The target is the 20 kDa chaperonin, chloroplastic, from Paramecium.

Target sequence: MQQFKRLVPLMNRVLIKKLEVPTKTQSGILLNSGETKNPAGVVIEAGEGYYDHKGEFVKICVKVGDTVLLPDFGGQKVKVSGQELLIFRDTDLLGILSR

Starting binder sequence: SSQEVIDRAEIERRMDELFDENFFIIVEDDLDEEEIDEILDEMMTRMEEILREFFPNGDQREEARRILEIFKRQMRRYRRRVRELRRRSS

Here is the predicted structure of the unmutated complex.
């Protein structure tokens, strides 16, 4: 696994730190109660967005510090400053849990 | 035909792989701008090669040029962001 000191994602990519504990939404719904699923993560770095096929700029839907709901699989593993992180597309995130 | 459908999906897959291979740049206090420019130039070269492979004839030249221009705008935005991060980290 390639190691970096800092990573700047492009376009619609986000750098995620996966959380190991259950996360509650603002509505109080408990989203993850087991060690076999880690559906939440924190956005560490985010791309600014991308130009769509019409040439219009689409802003990325998350920002640094957001807690997001992750799919059970996917994401590209990278190591940044000794920390294992994941790269996702913002469109692959299931939702924003908190800001 | 089904070959045309396969070619579009393959172009998209090749573009996604290019971005996945180069979605990260190491950013430190004393970033070497030449290394960053080399990475971005390589991505542009790879993108031009992909477009040339899938649009070898001139009959789709406007579509290929439009895709390339959008890609160039994205790369310029990325370069600007990296330079901003470098200045703030010093």
């Amino acid at each position: 696994m390639q190691q970096f000191k800092r990573l700047v994602p492009l376009m619609n990519r986000v750098l995620i730190k996966k959380l190991e504990v259950p996360t509650k939404t603002q509505s109080g719904i408990l989203l993850n109660s087991g060690e076999t699923k880690n559906p939440a993560g924190v956005v560490i770095e985010a791309g600014e967005g991308y130009y769509d096929h019409k040439g219009e700029f689409v802003k990325i839907c998350v920002k640094v510090g957001d807690t997001v709901l992750l799919p059970d699989f996917g994401g590209q593993k990278v190591k940044v400053s000794g920390q294992e992180l994941l790269i996702f597309r913002d469109t692959d995130l299931l939702g924003i849990l908190s800001r | 035909s089904s070959q045309e459908v396969i070619d579009r999906a393959e172009i998209e897959r090749r573009m996604d792989e290019l971005f996945d291979e180069n979605f990260f740049i190491i950013v430190e206090d004393d970033l070497d701008e030449e290394e960053i420019d080399e990475i971005l130039d390589e991505m542009m070269t790879r993108m031009e090669e992909i477009l040339r492979e899938f649009f070898p004839n001139g009959d789709q030249r406007e579509e290929a040029r439009r895709i390339l221009e959008i890609f160039k705008r994205q790369m310029r935005r990325y370069r600007r962001r990296v330079r901003e991060l470098r200045r703030r980290s010093s």

All structures and outcomes here are computed predictions, not experimental measurements.

## Candidate 1

The parent, meaning the best design so far, is initially the starting binder. Its Glu28 grazes target Lys5, and its Arg66 hydrogen-bonds to the backbone of target His53. In the model, does mutating glutamate 28 to isoleucine and arginine 66 to tyrosine tighten or loosen the complex?

Prediction: Neither; the modelled complex is about as tight, and the parent stays. Tyr66 bonds to the backbones of target His53 and Lys54. Ile28 only brushes target Arg6, which loses its contact with binder Val27.

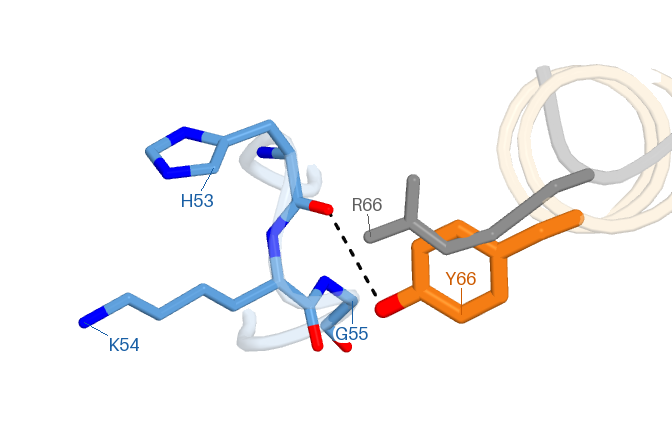
Arginine 66 to tyrosine near target His53, Lys54 and Gly55, with the old side chain gray, the new one orange and target residues blue. The close-ups each come from a single predicted structure, whose polar contacts are dashed; the text goes by what most predictions agree on, which may be fewer bonds.

## Candidate 2

Binder Ile26 rests against target Phe4, while Glu28 skims target Lys5. Which way does mutating isoleucine 26 to valine and glutamate 28 to glutamine shift affinity?

Prediction: Neither way; expected affinity is about the same, and neither mutation is kept. Val26 trades target Phe4 for faint contact with target Lys5 and Arg6, and Gln28 still skims Lys5. The Phe4 contact seems dispensable.

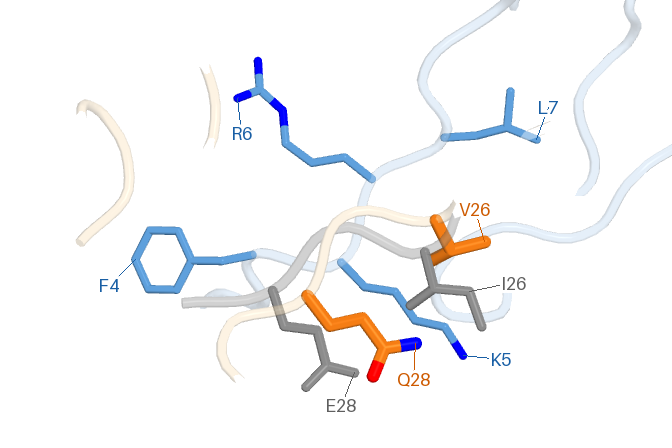
Isoleucine 26 to valine and glutamate 28 to glutamine, beside target Phe4, Lys5, Arg6 and Leu7.

## Candidate 3

Binder Val27 touches target Arg6 and Val8, sharing a backbone hydrogen bond with Arg6. Binder Arg77 lies against target Phe57 and forms a salt bridge with target Glu48. Is a variant with valine 27 to alanine and arginine 77 to methionine better, worse or the same as the parent?

Prediction: About the same in computed binding, so the parent stays. Ala27 touches target Phe4 instead, and Met77 lies against target Tyr51 and Phe57. Packing a flexible nonpolar chain against these rings may offset the lost salt bridge.

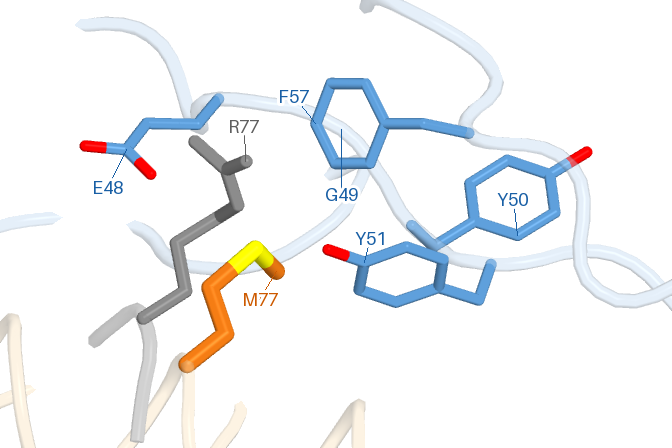
Arginine 77 to methionine, with target Glu48, Tyr51 and Phe57.

## Candidate 4

Binder Gln74 contacts target Met11 and Tyr51 and hydrogen-bonds to the backbone of target Gly49. Binder Arg81 pairs with target Glu48. Would mutating glutamine 74 to methionine and arginine 81 to asparagine hurt the binder's grip?

Prediction: Yes, modelled binding weakens, and no reliable pose emerges. Methionine cannot donate glutamine's hydrogen bond and asparagine lacks arginine's charge, so either loss could be responsible.

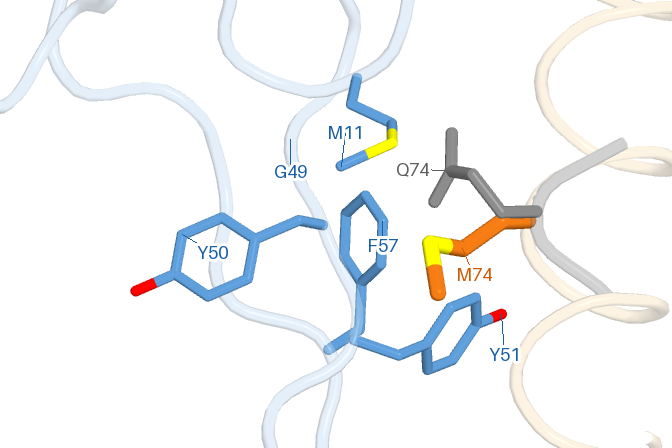
Glutamine 74 to methionine, with target Met11, Gly49 and Tyr51.

## Candidate 5

Binder Glu28 hardly reaches target Lys5, whereas Arg77 engages target Glu48 and Phe57. Would you expect mutating glutamate 28 to proline and arginine 77 to tyrosine to loosen the binder's hold?

Prediction: Yes, the predicted hold loosens, and the binder's placement is uncertain. Proline may distort the first helix, while tyrosine gives up a salt bridge.

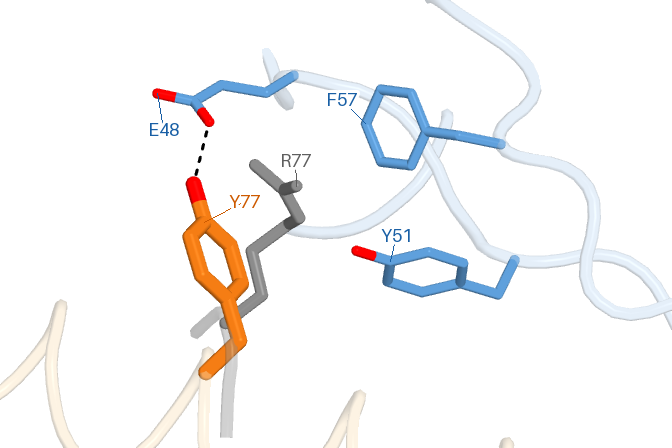
Arginine 77 to tyrosine, with target Glu48, Tyr51 and Phe57.

## Candidate 6

Binder Asp16 pairs with target Arg89, Phe24 nestles against target Phe4, Leu7 and Ile87, and Arg66 bonds to target His53. Does mutating aspartate 16 to glutamate, phenylalanine 24 to valine and arginine 66 to leucine tighten or loosen the modelled complex?

Prediction: Neither; computed binding is roughly unchanged, and the parent stays. Glu16 keeps the salt bridge, Val24 merely grazes target Val8, and Leu66 makes no lasting contact. Binder Gln74 also loses its hydrogen bond and Arg81 its salt bridge. The contacts do not explain why these losses are tolerated.

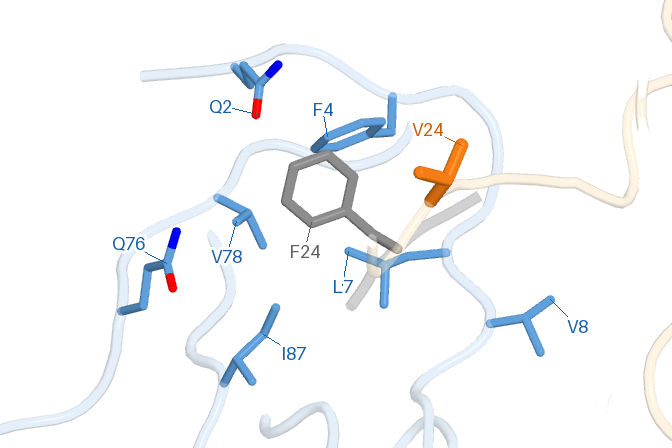
Phenylalanine 24 to valine, with target Phe4, Leu7, Val8 and Ile87.

## Candidate 7

Binder Phe23 leans on target Arg13, and Ile70 on target Tyr51 and Gly55. In which direction does mutating phenylalanine 23 to tyrosine and isoleucine 70 to glutamate move affinity?

Prediction: Downward; expected affinity drops sharply, with no dependable pose. Burying a charge against target Tyr51 is a plausible cause, though the added hydroxyl at position 23 may contribute.

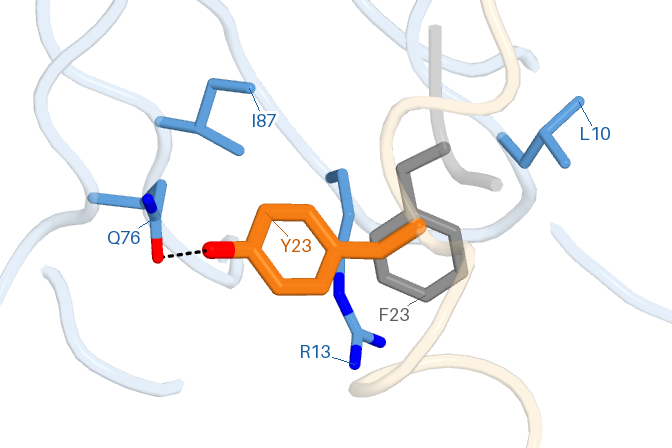
Phenylalanine 23 to tyrosine, with target Leu10, Arg13, Gln76 and Ile87.

## Candidate 8

Binder Ile26 touches target Phe4, Glu28 brushes target Lys5, and Tyr78 covers target Val8 and Leu10. With isoleucine 26 to phenylalanine, glutamate 28 to proline and tyrosine 78 to arginine, is binding better, worse or the same?

Prediction: Worse in the model, which cannot place the binder with confidence. Arginine probably suits the nonpolar patch poorly, and proline may again disturb the helix.

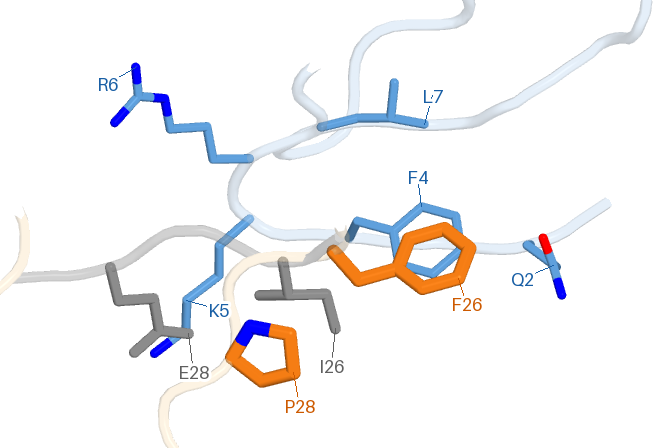
Isoleucine 26 to phenylalanine and glutamate 28 to proline, near target Phe4, Lys5 and Arg6.

## Candidate 9

Binder Arg73 lies along target Tyr51, and Leu85 meets target Val8. Would mutating arginine 73 to histidine and leucine 85 to tyrosine hurt the grip?

Prediction: Yes, predicted binding weakens, and the new contacts are uncertain. Histidine may be too short to replace arginine's packing, or tyrosine too bulky for leucine's place.

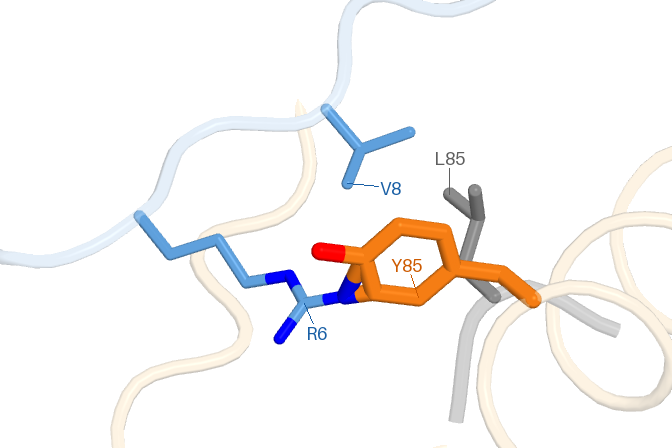
Leucine 85 to tyrosine, with target Arg6 and Val8.

## Candidate 10

Binder Ile26 sits against target Phe4, and Arg77 against target Glu48 and Phe57. Would you expect mutating isoleucine 26 to glutamate and arginine 77 to tryptophan to loosen the hold?

Prediction: Yes, the computed hold loosens greatly, leaving no trustworthy pose. Both candidates with a ring at position 77 fare poorly, suggesting that a flexible chain fits better, although each carries another mutation.

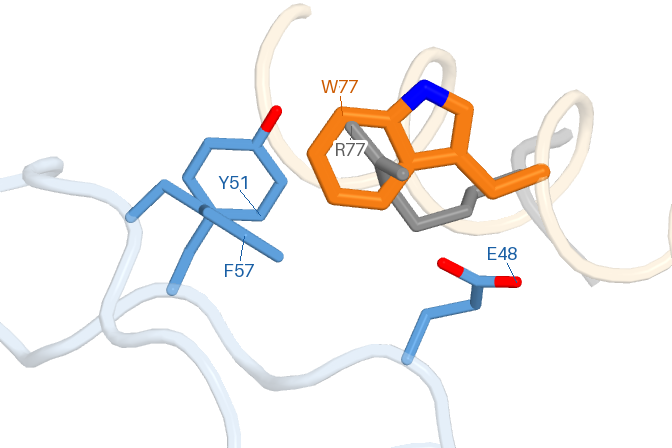
Arginine 77 to tryptophan, with target Glu48, Tyr51 and Phe57.

## Candidate 11

Binder Gln74, in the third helix, touches target Met11 and Tyr51 and bonds to the backbone of target Gly49. Binder Ser89 has no stable target contact. Does mutating glutamine 74 to asparagine and serine 89 to glutamine tighten or loosen the modelled complex?

Prediction: It tightens the modelled complex, and this candidate becomes the parent. Asn74 keeps the packing, adds target Tyr50 and bonds to the backbone of Tyr51 instead. Gln89 grazes target Arg6. Binder Ile70 gains target Asp52 and Tyr78 gains target Pro9, although binder Arg81 loses its salt bridge. The shorter amide may let the helix sit closer, but neither mutation is tested alone.

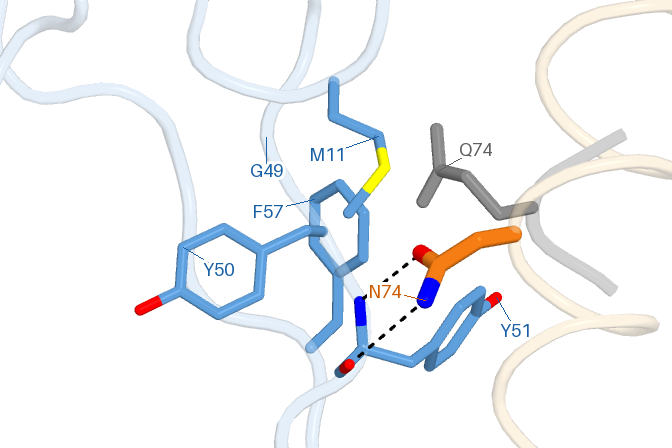
Glutamine 74 to asparagine, with target Met11, Gly49, Tyr50 and Tyr51.

## Candidate 12

Binder Glu12 makes no lasting target contact. Binder Arg77 now pairs with target Glu48, hydrogen-bonds to target Tyr51, and lies against that ring and target Phe57. Which way does mutating glutamate 12 to leucine and arginine 77 to glutamine shift affinity?

Prediction: Downward; expected affinity falls steeply. Leu12 stays off the interface. Gln77 hydrogen-bonds to Glu48 and touches Phe57 but loses Tyr51. Binder Arg81 regains its salt bridge, yet first-helix contacts with target Val8 and Arg13 disappear. Glutamine may offer neither arginine's charge nor methionine's nonpolar packing.

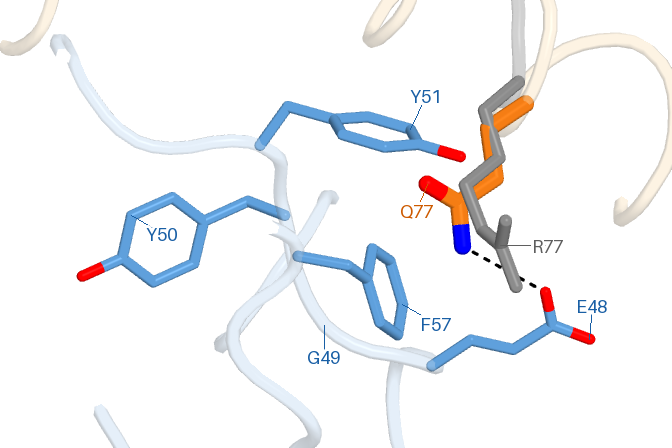
Arginine 77 to glutamine, with target Glu48, Tyr51 and Phe57.

## Candidate 13

Binder Ile25 shares a backbone hydrogen bond with target Val8, and Asn74 fits against target Met11, Tyr50 and Tyr51. Is a variant with isoleucine 25 to arginine and asparagine 74 to tyrosine better, worse or the same as the parent?

Prediction: Far worse in computed binding, with no convincing pose. Tyrosine probably crowds the site and sacrifices asparagine's bond to the target backbone, though Arg25 may share the blame.

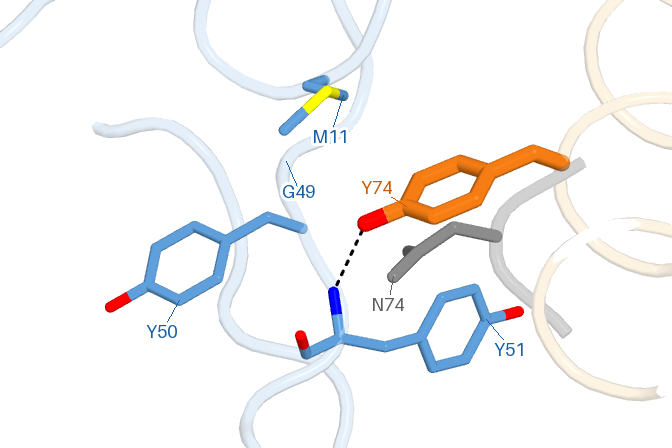
Asparagine 74 to tyrosine, with target Met11, Gly49, Tyr50 and Tyr51.

## Candidate 14

Binder Asp7 has no regular partner on the target, while Phe24 contacts target Leu7 and Ile87. Would mutating aspartate 7 to leucine and phenylalanine 24 to valine hurt the grip?

Prediction: No, the predicted grip improves, making this the new parent. Neither new side chain touches the target consistently. Binder Val27 switches from target Val8 to target Leu7, while binder Ile25 loses its backbone bond and Ile26 leaves target Phe4. These contacts do not explain the gain, and Val24 also appears in the neutral candidate 6. Leucine may help by favoring a helix more than aspartate does.

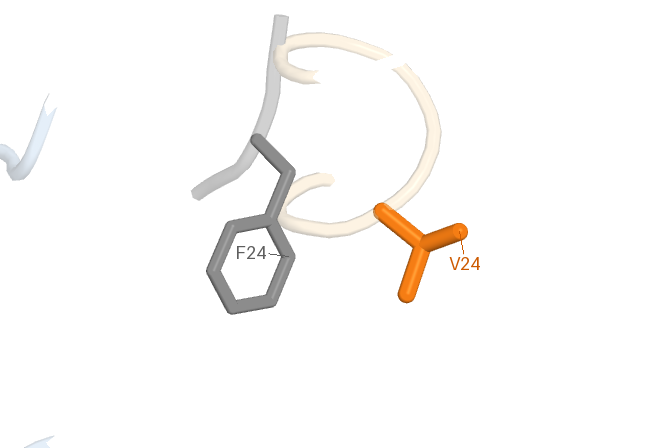
Phenylalanine 24 to valine, with the old binder laid onto the new pose and no target residue near enough to draw.

## Candidate 15

Binder Phe19 touches target Leu10 and Met11, and Ile70 spans target Tyr51, Asp52 and His53. Binder Tyr78 covers target Val8, Pro9 and Leu10, bonding to the Val8 backbone. Would you expect mutating phenylalanine 19 to histidine, isoleucine 70 to methionine and tyrosine 78 to glutamate to loosen the hold?

Prediction: Yes, the modelled hold loosens, and the pose shifts. His19 only skims target Met11 and Arg13, Met70 retains just target His53, and Glu78 meets target Leu10 and Met11 without the backbone bond. More polar residues at 19 and 78 likely cover this nonpolar stretch less well.

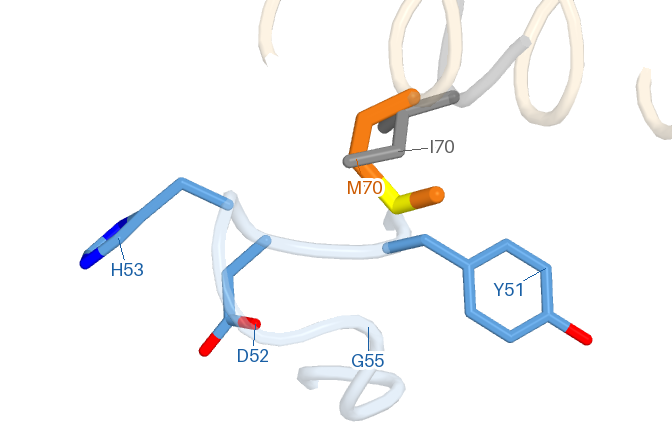
Isoleucine 70 to methionine, with target Tyr51, Asp52, His53 and Gly55.

## Candidate 16

Binder Asp29 rests on target Lys5, and Arg81 on target Val8 and Glu48. In the model, does mutating aspartate 29 to glutamate and arginine 81 to glutamine tighten or loosen the complex?

Prediction: It loosens the modelled complex considerably. Glu29 only brushes target Gln2 and Phe4, Gln81 keeps Glu48 but loses Val8, and binder Arg73 loses its bond to the backbone of target Gly55. Arginine's reach and charge may matter at 81, consistent with candidate 4, though neither candidate isolates it.

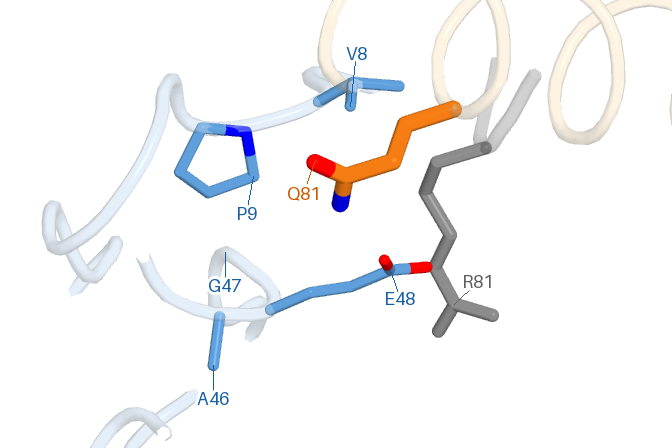
Arginine 81 to glutamine, with target Val8, Pro9 and Glu48.

## Candidate 17

Binder Phe19 contacts target Leu10 and Met11, and Phe23 contacts target Leu7, Leu10 and Ile87. Binder Arg86 has no settled target contact. In which direction does mutating phenylalanine 19 to leucine, phenylalanine 23 to methionine and arginine 86 to tryptophan move affinity?

Prediction: Upward; expected affinity rises greatly, and all three mutations are kept. Leu19 meets target Met11 and Arg13, Met23 fits against target Pro9, Leu10 and Ile87, and Trp86 lies on target Arg6. Binder Met75 now reaches target Leu10 and Met11, and Glu28 bonds to the backbone of target Lys79, though binder Val82 leaves target Val8. Slimmer nonpolar side chains may allow a closer fit, while tryptophan replaces a like charge near Arg6. Their separate shares are unknown.

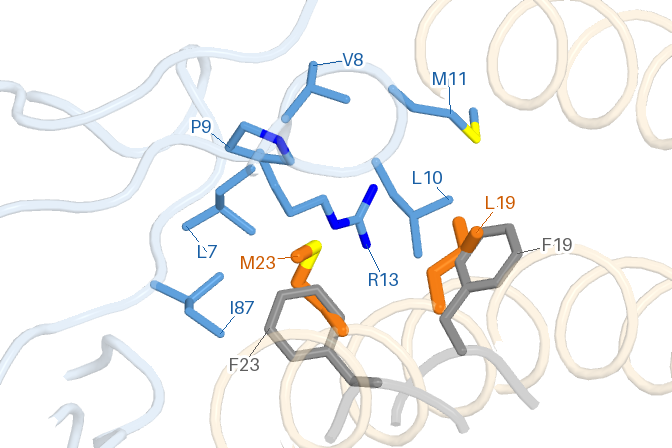
Phenylalanine 19 to leucine and phenylalanine 23 to methionine, with target Pro9, Leu10, Met11, Arg13 and Ile87.

## What the predictions favor

Candidate 17 is the best design overall, with predicted binding far better than the start. It carries the new residues Leu7, Leu19, Met23, Val24, Asn74, Trp86 and Gln89.

Final binder sequence: SSQEVILRAEIERRMDELLDENMVIIVEDDLDEEEIDEILDEMMTRMEEILREFFPNGDQREEARRILEIFKRNMRRYRRRVRELWRRQS

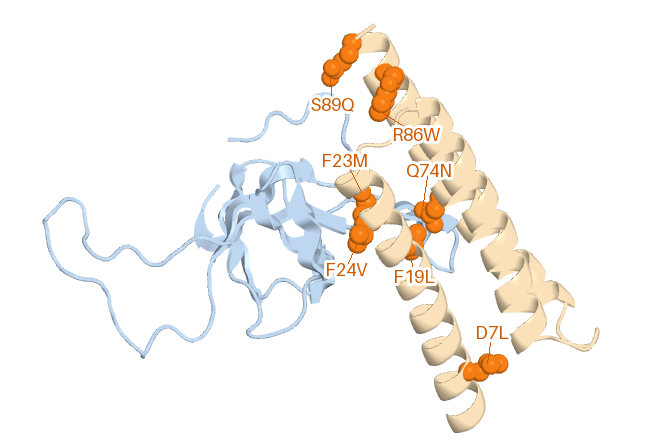
The final complex, with the target pale blue, the binder pale orange and side chains that differ from the start as orange spheres.

Because the mutations come in groups, preferences at single positions are inferences. The predictions favor nonpolar cover for the target stretch from Leu7 to Met11, supplied by binder Leu19, Met23, Val27, Met75, Tyr78 and Leu85. Leucine, methionine and valine appear preferable to phenylalanine at 19, 23 and 24, respectively. Nearby, acidic binder Asp16 and Asp20 pair with target Arg13, Asp16 also pairs with target Arg89, and aromatic Trp86 meets target Arg6.

Around target Tyr51, the predictions favor nonpolar isoleucine at binder position 70 and a short amide at 74 that bonds to the target backbone. They also favor arginines at 77 and 81 facing target Glu48, although methionine appears tolerable at 77.

The binder changes to avoid are those that accompany weaker predicted binding, chiefly charge at 70 or 78, methionine or tyrosine at 74, aromatic rings or glutamine at 77, neutral amides at 81, and proline at 28.